Designing a nanobody against an OmpA family protein

The target is an OmpA family protein, or possibly one domain of it, from an unclassified Synechococcus.

Target sequence: MPLFGSSGCCRSSSSKVRVYGILFAYDSDQIEAAAEPTLAEIAKLMRERTNLSILVVGHTDATGSFDYNLGLSRRRAEAVVNRLVQLGIEQRRLYPVGVGFSAPVASNTTEEGRAKNRRVELVDLAGGRIP

Starting nanobody: QLQLVESGGGLVQAGGSMRLSCAASGTIIRYFVGWHRQAPGKQRELVARIASTGTYYDDSVKGRFTISRDNTKNTVYLQMNSLKVEDTAVYYCAAQEILPAGSRGPPSSYWGQGTQVTVSS

Backbone model:
């Protein structure tokens, strides 16, 4: 199956869900330069698929209070939204949410796991996939 | 206006299992959906909540309860295993709107009428 993007390598073909992730440094809501190619790819996909709306879900590791991390995760989501808007995506297609550390993808007991949890995930609003 | 209707409650022996359903009158894609419960003489408490990429569970039910969502049926489920007498309560489905970027109004919230779960020893 040919791919449309030059860098949009598919994961497993058996997966029904595609999730883009953007990692953040500890206690930071700043988008790092390493994330810019991923954001550009997502913006390109959204311009090509005009009916696609995205949940922008901010996460944290479990360091600190839950209330603080709800705020941090929301600010991470908003940073990604703002960047996508700068790349030409309409605000009404972007749904920012912060969930703090309620949905980890890795252990919060190791720094390696915490680094994976410090993230924003971009998910198709309709079912958690980006086609 | 979103309407929520719970079903699946009833009487069950301790250690048993039960599945609650929350049927919504419209799409739930743009909502956080969760289950709250209220035992006699106690305040209503959040039990579990589901969003597109994550779930939350209260510590008292973690490992025993599982929340899931079927967007094609606009239905949220709560699978309750290893039930304890302390799980006896009226269980309520609730939904809170997720708003797009740039929105100014507060998100809408909706509640079902509840379904009774009684766990006997």
């Amino acid at each position: 199956m040919p791919l449309f993007g030059s860098s949009g390598c598919c994961r497993s073909s058996s997966s029904k869900v595609r999730v883009y992730g953007i990692l953040f440094a500890y206690d930071s809501d700043q988008i790092e330069a390493a994330a810019e190619p991923t954001l550009a790819e997502i913006a390109k996909l959204m311009r090509e698929r005009t009916n696609l709306s995205i949940l922008v879900v901010g996460h944290t590791d479990a360091t600190g209070s839950f209330d603080y991390n709800l705020g941090l995760s929301r600010r991470r989501a908003e940073a990604v939204v703002n960047r996508l808007v700068q790349l030409g995506i309409e605000q009404r297609r972007l749904y920012p949410v912060g969930v703090g550390f309620s949905a980890p993808v890795a252990s919060n007991t190791t720094e390696e796991g915490r680094a994976k949890n410090r993230r924003v995930e971009l998910v198709d609003l309709a079912g958690g996939r980006i086609p | 206006q979103l309407q929520l209707v719970e079903s699946g409650g009833g009487l069950v022996q301790a250690g048993g299992s039960m599945r609650l359903s929350c049927a919504a009158s419209g799409t739930i894609i743009r909502y956080f959906v969760g289950w709250h419960r209220q035992a006699p003489g106690k305040q209503r408490e959040l039990v579990a909540r589901i969003a597109s990429t994550g779930t939350y569970y209260d510590d008292s039910v973690k490992g025993r309860f599982t929340i899931s969502r079927d967007n094609t049926k606009n239905t949220v489920y709560l699978q309750m295993n290893s039930l304890k007498v302390e799980d006896t309560a009226v269980y309520y489905c609730a939904a809170q709107e997720i708003l797009p970027a740039g929105s100014r109004g507060p998100p809408s919230s909706y509640w079902g009428q509840g379904t009774q779960v009684t766990v006997s020893s």

The target's site spans strands (including Leu55, Val57 and Leu94 to Val97), loops (including Val99, Ser102 and Leu125) and helical residues such as Gln91 and Arg92. Numbering runs sequentially along each chain, without an antibody scheme. All structures and outcomes here come from computed models judged at the interface, and none is measured. Each mutant carries swaps in the working design, the best nanobody so far.

1. Problem: Ile98 in CDR3 rests against the target's Leu55 and Tyr95. What does leucine in place of Ile98 do? Solution: It brings a predicted loss, so isoleucine stays. The mutant has no reliable modelled position on the target. Since the two side chains are isomers, shape probably matters here.

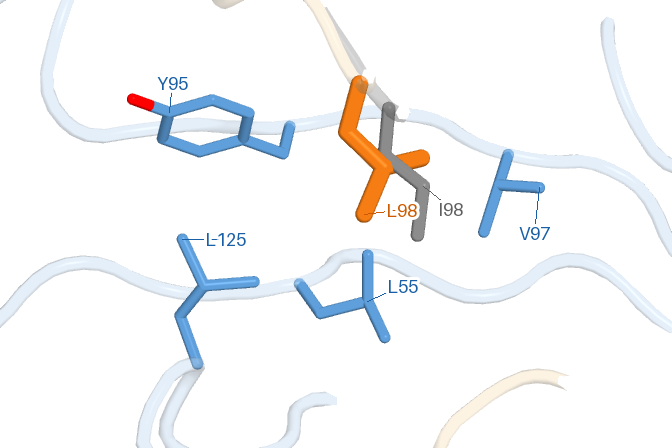
Leucine (orange) in place of Ile98 (gray), with target Leu55, Tyr95, Val97 and Leu125 in blue. Dashes in these pictures mark polar contacts in a single prediction; a bond that most other predictions lack is treated as absent in the text.

2. Problem: Arg30 in CDR1 hydrogen-bonds to target Tyr95 and touches Leu125, while Pro100 in CDR3 meets target Arg92 and Tyr95. What about histidine in place of Arg30 with methionine in place of Pro100? Solution: By the model, this mutant is less likely to bind, and it is dropped. Its placement is uncertain, and neither swap can be blamed alone.

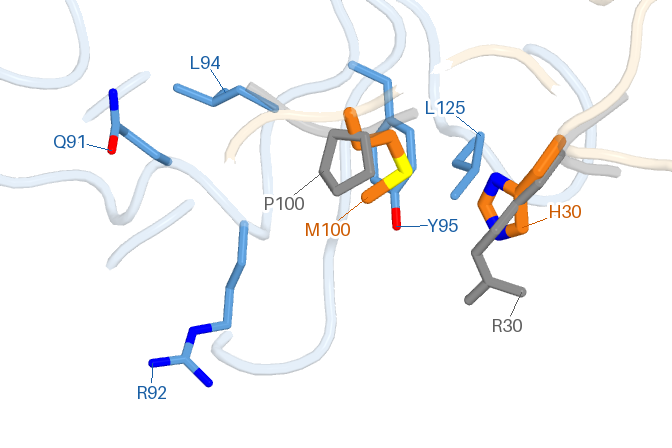
His30 and Met100 overlaid on the earlier pose, near target Arg92, Tyr95 and Leu125.

3. Problem: Tyr56 in CDR2 makes no consistent contact with the target. How does isoleucine in place of Tyr56 fare? Solution: A predicted gain makes this the working design. The nanobody shifts, Ile56 meets target Ser102, and the binder's Ile29 reaches target Gly128. The smaller side chain may let CDR2 settle closer.

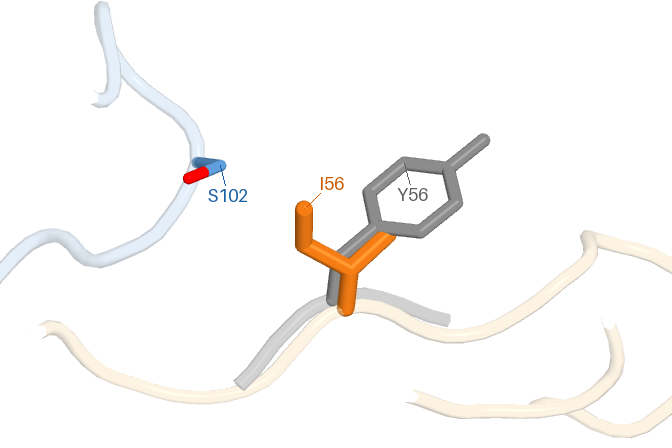
Isoleucine in place of Tyr56, beside target Ser102.

4. Problem: Pro100 lies against the target's Arg92 and Tyr95. What follows from glutamine in place of Pro100? Solution: The predicted loss is large, and proline stays. No convincing complex emerges, perhaps because proline's ring holds CDR3 in a shape that flexible glutamine cannot maintain.

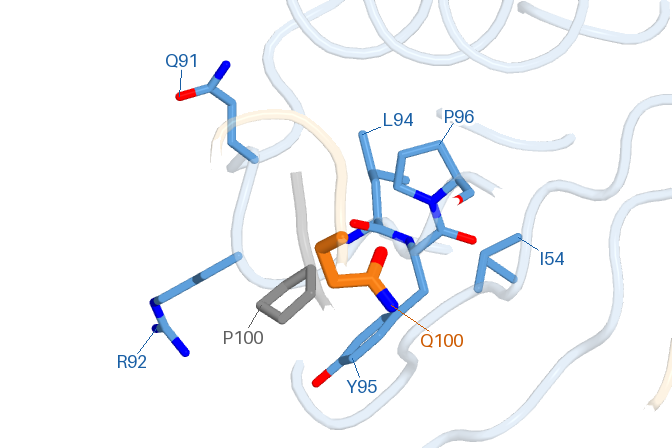
Gln100 overlaid on the earlier pose, near target Gln91, Arg92 and Tyr95.

5. Problem: Arg30 hydrogen-bonds to target Tyr95 and touches Leu125, and Ile98 now contacts target Leu55 and Val97. What happens with asparagine in place of Arg30 and leucine in place of Ile98? Solution: Binding becomes far less likely, by the model, and both swaps are discarded. The docking is unreliable. Leucine alone hurts in the first mutant, but asparagine's share is unknown.

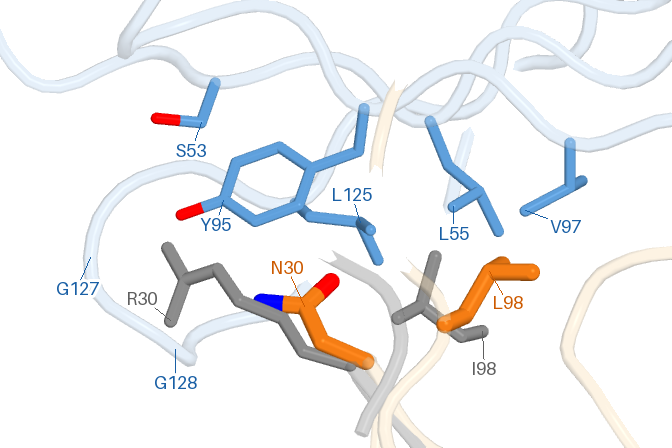
Asn30 and Leu98 overlaid on the earlier pose, near target Leu55, Tyr95, Val97 and Leu125.

6. Problem: In CDR2, Ala51 has no regular partner and Ser52 only grazes target Leu55. What about leucine in place of Ala51 with alanine in place of Ser52? Solution: The pair gives a predicted gain and is carried forward. Leu51 covers target Leu55 and Val57, and Ala52 meets target Val123. Together they probably bury enough nonpolar strand surface to outweigh losing Arg30's hydrogen bond to target Tyr95 and Ile29's contact with target Gly128.

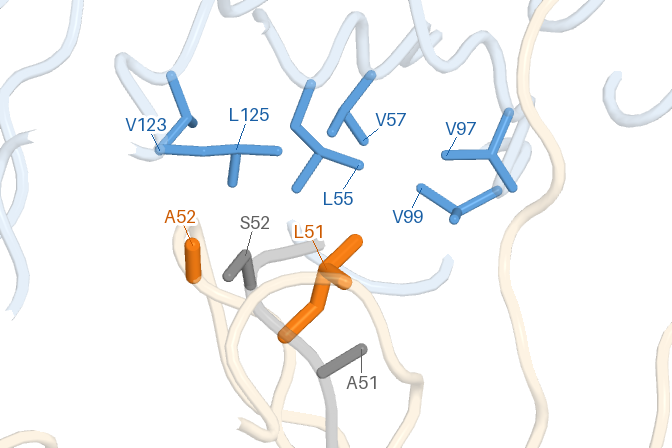
Leucine in place of Ala51 and alanine in place of Ser52, near target Leu55, Val57 and Val123.

7. Problem: Arg30 leans on target Tyr95. Ala101 in CDR3 touches target Gln91 and Pro96 and shares a backbone hydrogen bond with target Leu94. How do tyrosine in place of Arg30 and valine in place of Ala101 fare? Solution: A large predicted loss leaves the working design as it is. The model finds no dependable fit. Branched valine might crowd the backbone pairing, though tyrosine could also be responsible.

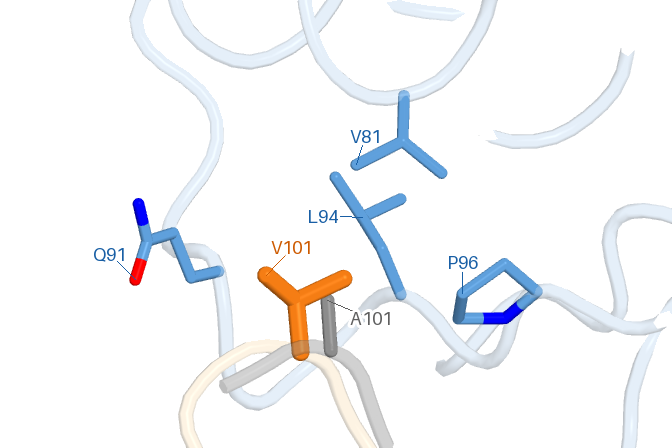
Valine in place of Ala101, near target Val81, Gln91, Leu94 and Pro96.

8. Problem: Leu51 sits on target Leu55 and Val57. What does phenylalanine in place of Leu51 do? Solution: The prediction is essentially unchanged, so leucine stays. The ring keeps target Val57 and trades Leu55 for Val99 and Ala103, apparently an even exchange of nonpolar contacts.

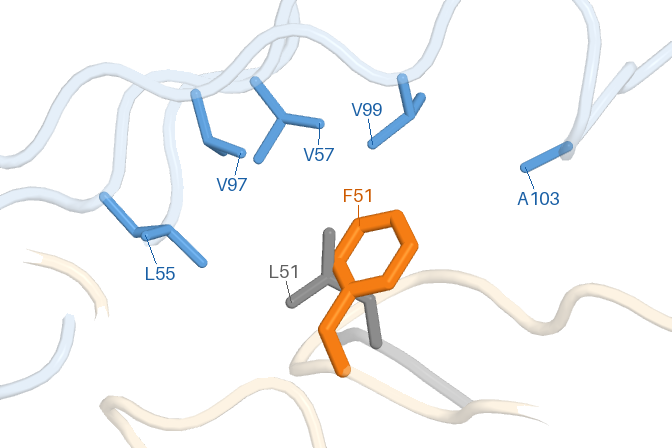
Phenylalanine in place of Leu51, near target Leu55, Val57, Val99 and Ala103.

9. Problem: Pro100 still contacts target Arg92 and Tyr95. What about leucine in place of Pro100? Solution: The model makes this mutant far less likely to bind, and it is set aside. It cannot be placed with confidence, suggesting that nonpolar character alone does not replace proline's geometry.

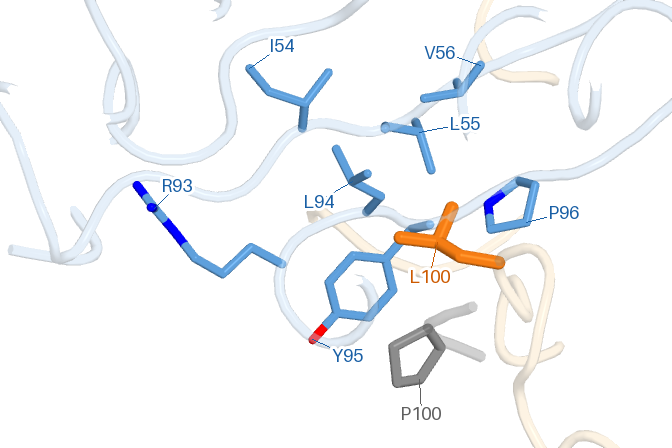
Leu100 overlaid on the earlier pose, near target Leu94, Tyr95 and Pro96.

10. Problem: Starting from those same contacts with target Arg92 and Tyr95, what does arginine in place of Pro100 do? Solution: The result is a predicted loss, and proline remains. In a shifted complex, Arg100 keeps both partners and hydrogen-bonds to Tyr95, while Ala52 gains target Leu55. These contacts do not explain the loss, though a less constrained loop might.

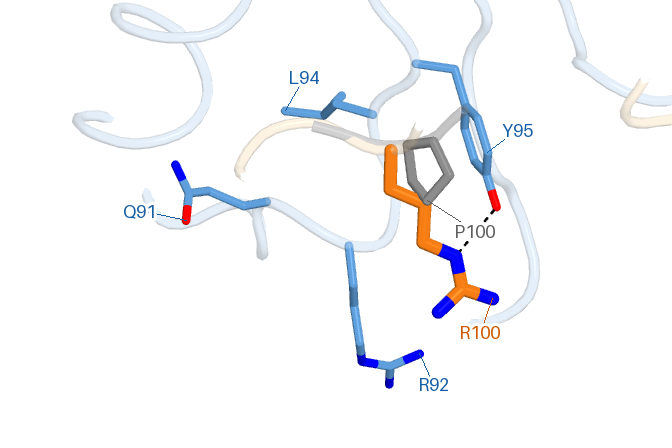
Arginine in place of Pro100, near target Arg92 and Tyr95.

11. Problem: Ile98 nestles against target Leu55 and Tyr95. How does lysine in place of Ile98 fare? Solution: Isoleucine is kept, because the predicted loss is large. No trustworthy bound arrangement appears. Burying a charge against this largely nonpolar patch is probably costly.

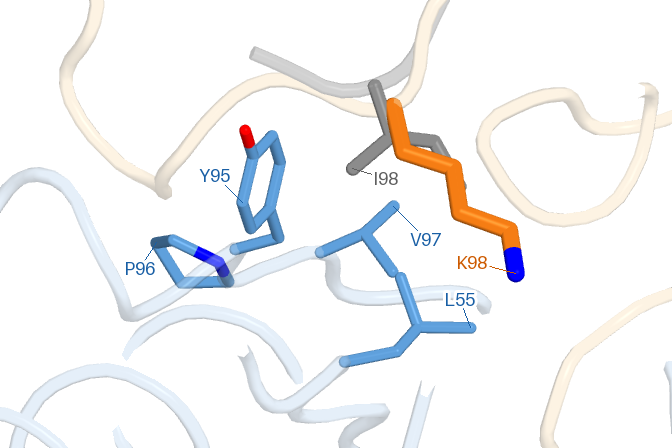
Lys98 overlaid on the earlier pose, near target Leu55, Tyr95 and Val97.

12. Problem: Gly54 in CDR2 has no lasting contact with the target. What follows from valine in place of Gly54? Solution: The mutant is far more likely to bind, by the model, and becomes the working design. Val54 meets target Val57 and, as the nanobody shifts, Ile56 gains target Val99. The binder's Phe32 leaves target Val97, and Ile98 leaves target Leu55. Valine likely supplies nonpolar packing that glycine cannot, and the repositioning may also help.

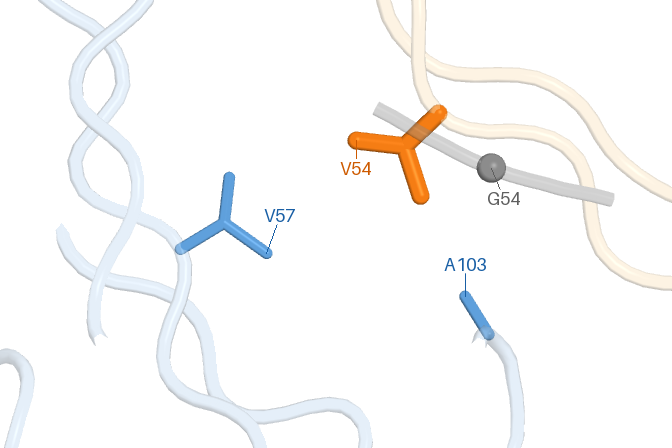
Valine in place of Gly54, near target Val57 and Ala103.

13. Problem: Phe32 in CDR1 now rests on target Val99. What does tryptophan in place of Phe32 do? Solution: It yields a predicted gain and is kept. Trp32 holds the same partner, while the binder's Leu51 and Ile98 both gain target Val97. The larger ring may tighten the packing around it.

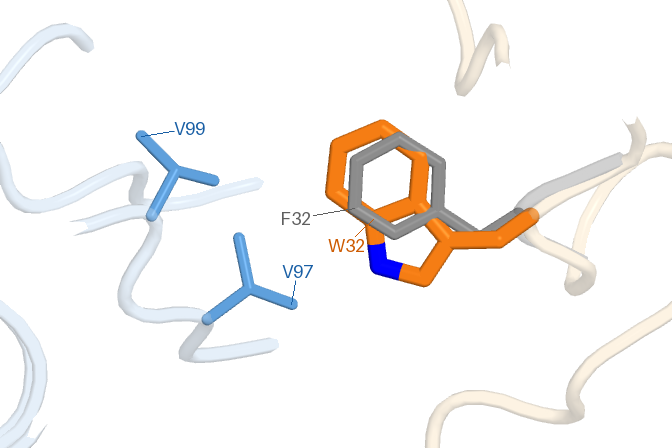
Tryptophan in place of Phe32, near target Val97 and Val99.

14. Problem: Arg30 lies against target Tyr95. What about phenylalanine in place of Arg30? Solution: Predicted binding is about level, and arginine stays. Phe30 touches target Tyr95 and Leu125, and the binder's Thr53 reaches target Val17, but Ile29 loses target Leu125. These changes may cancel.

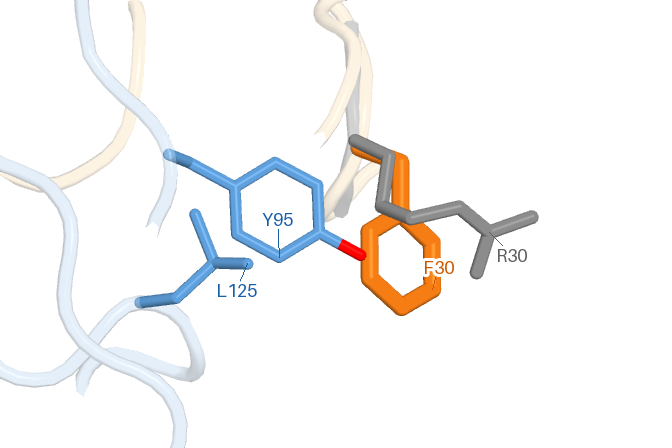
Phenylalanine in place of Arg30, near target Tyr95 and Leu125.

15. Problem: Ala52 now just brushes target Leu55, Val123, Asp124 and Leu125. How does threonine in place of Ala52 fare? Solution: The model sees little difference, so alanine remains. Thr52 presses on target Leu55 and Leu125, and Arg30 also reaches the latter. The cost of partly burying a hydroxyl may offset the added packing.

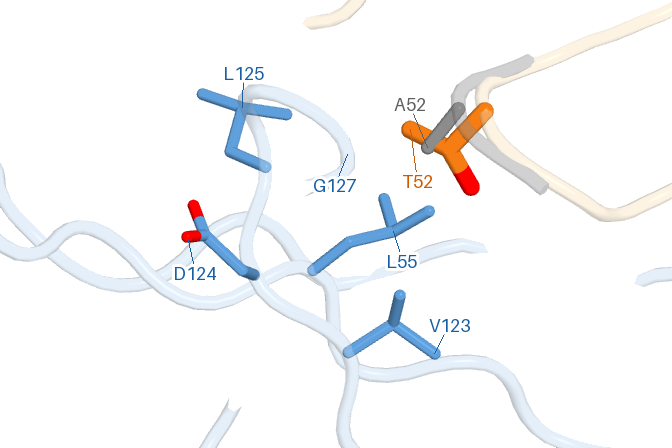
Threonine in place of Ala52, near target Leu55, Val123, Asp124 and Leu125.

The best design overall is mutant 13, carrying Trp32, Leu51, Ala52, Val54 and Ile56. It shows a large predicted gain over the start, and its interface is modelled with confidence.

Final nanobody: QLQLVESGGGLVQAGGSMRLSCAASGTIIRYWVGWHRQAPGKQRELVARILATVTIYDDSVKGRFTISRDNTKNTVYLQMNSLKVEDTAVYYCAAQEILPAGSRGPPSSYWGQGTQVTVSS

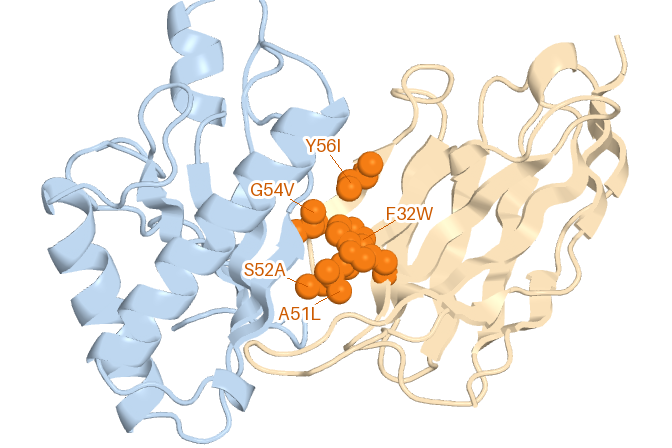
The final complex, with the target pale blue, the nanobody pale orange and side chains that differ from the start as orange spheres.

What does this target want from a binder? The predictions favor nonpolar cover for its strands and nearby loops. In CDR2, that means leucine or phenylalanine at 51, valine at 54 against target Val57, and isoleucine at 56 against target Val99 and Ser102, with alanine or threonine at 52. In CDR1, they favor tryptophan at 32 on target Val99 and accept arginine or phenylalanine at 30 on target Tyr95. The binder's Ile29, on target Leu125 and Ala126, and its framework Asn71, hydrogen-bonded to the Ala126 backbone, complete that edge, though neither is varied.

In CDR3, the predictions favor keeping isoleucine at 98 against target Tyr95 and Val97, and proline at 100 against target Arg92 and Tyr95. Less certainly, they favor small alanine at 101, where the backbone pairs with target Leu94. They weigh against leucine or lysine at 98, and against glutamine, leucine or arginine at 100, even when the swap adds a hydrogen bond.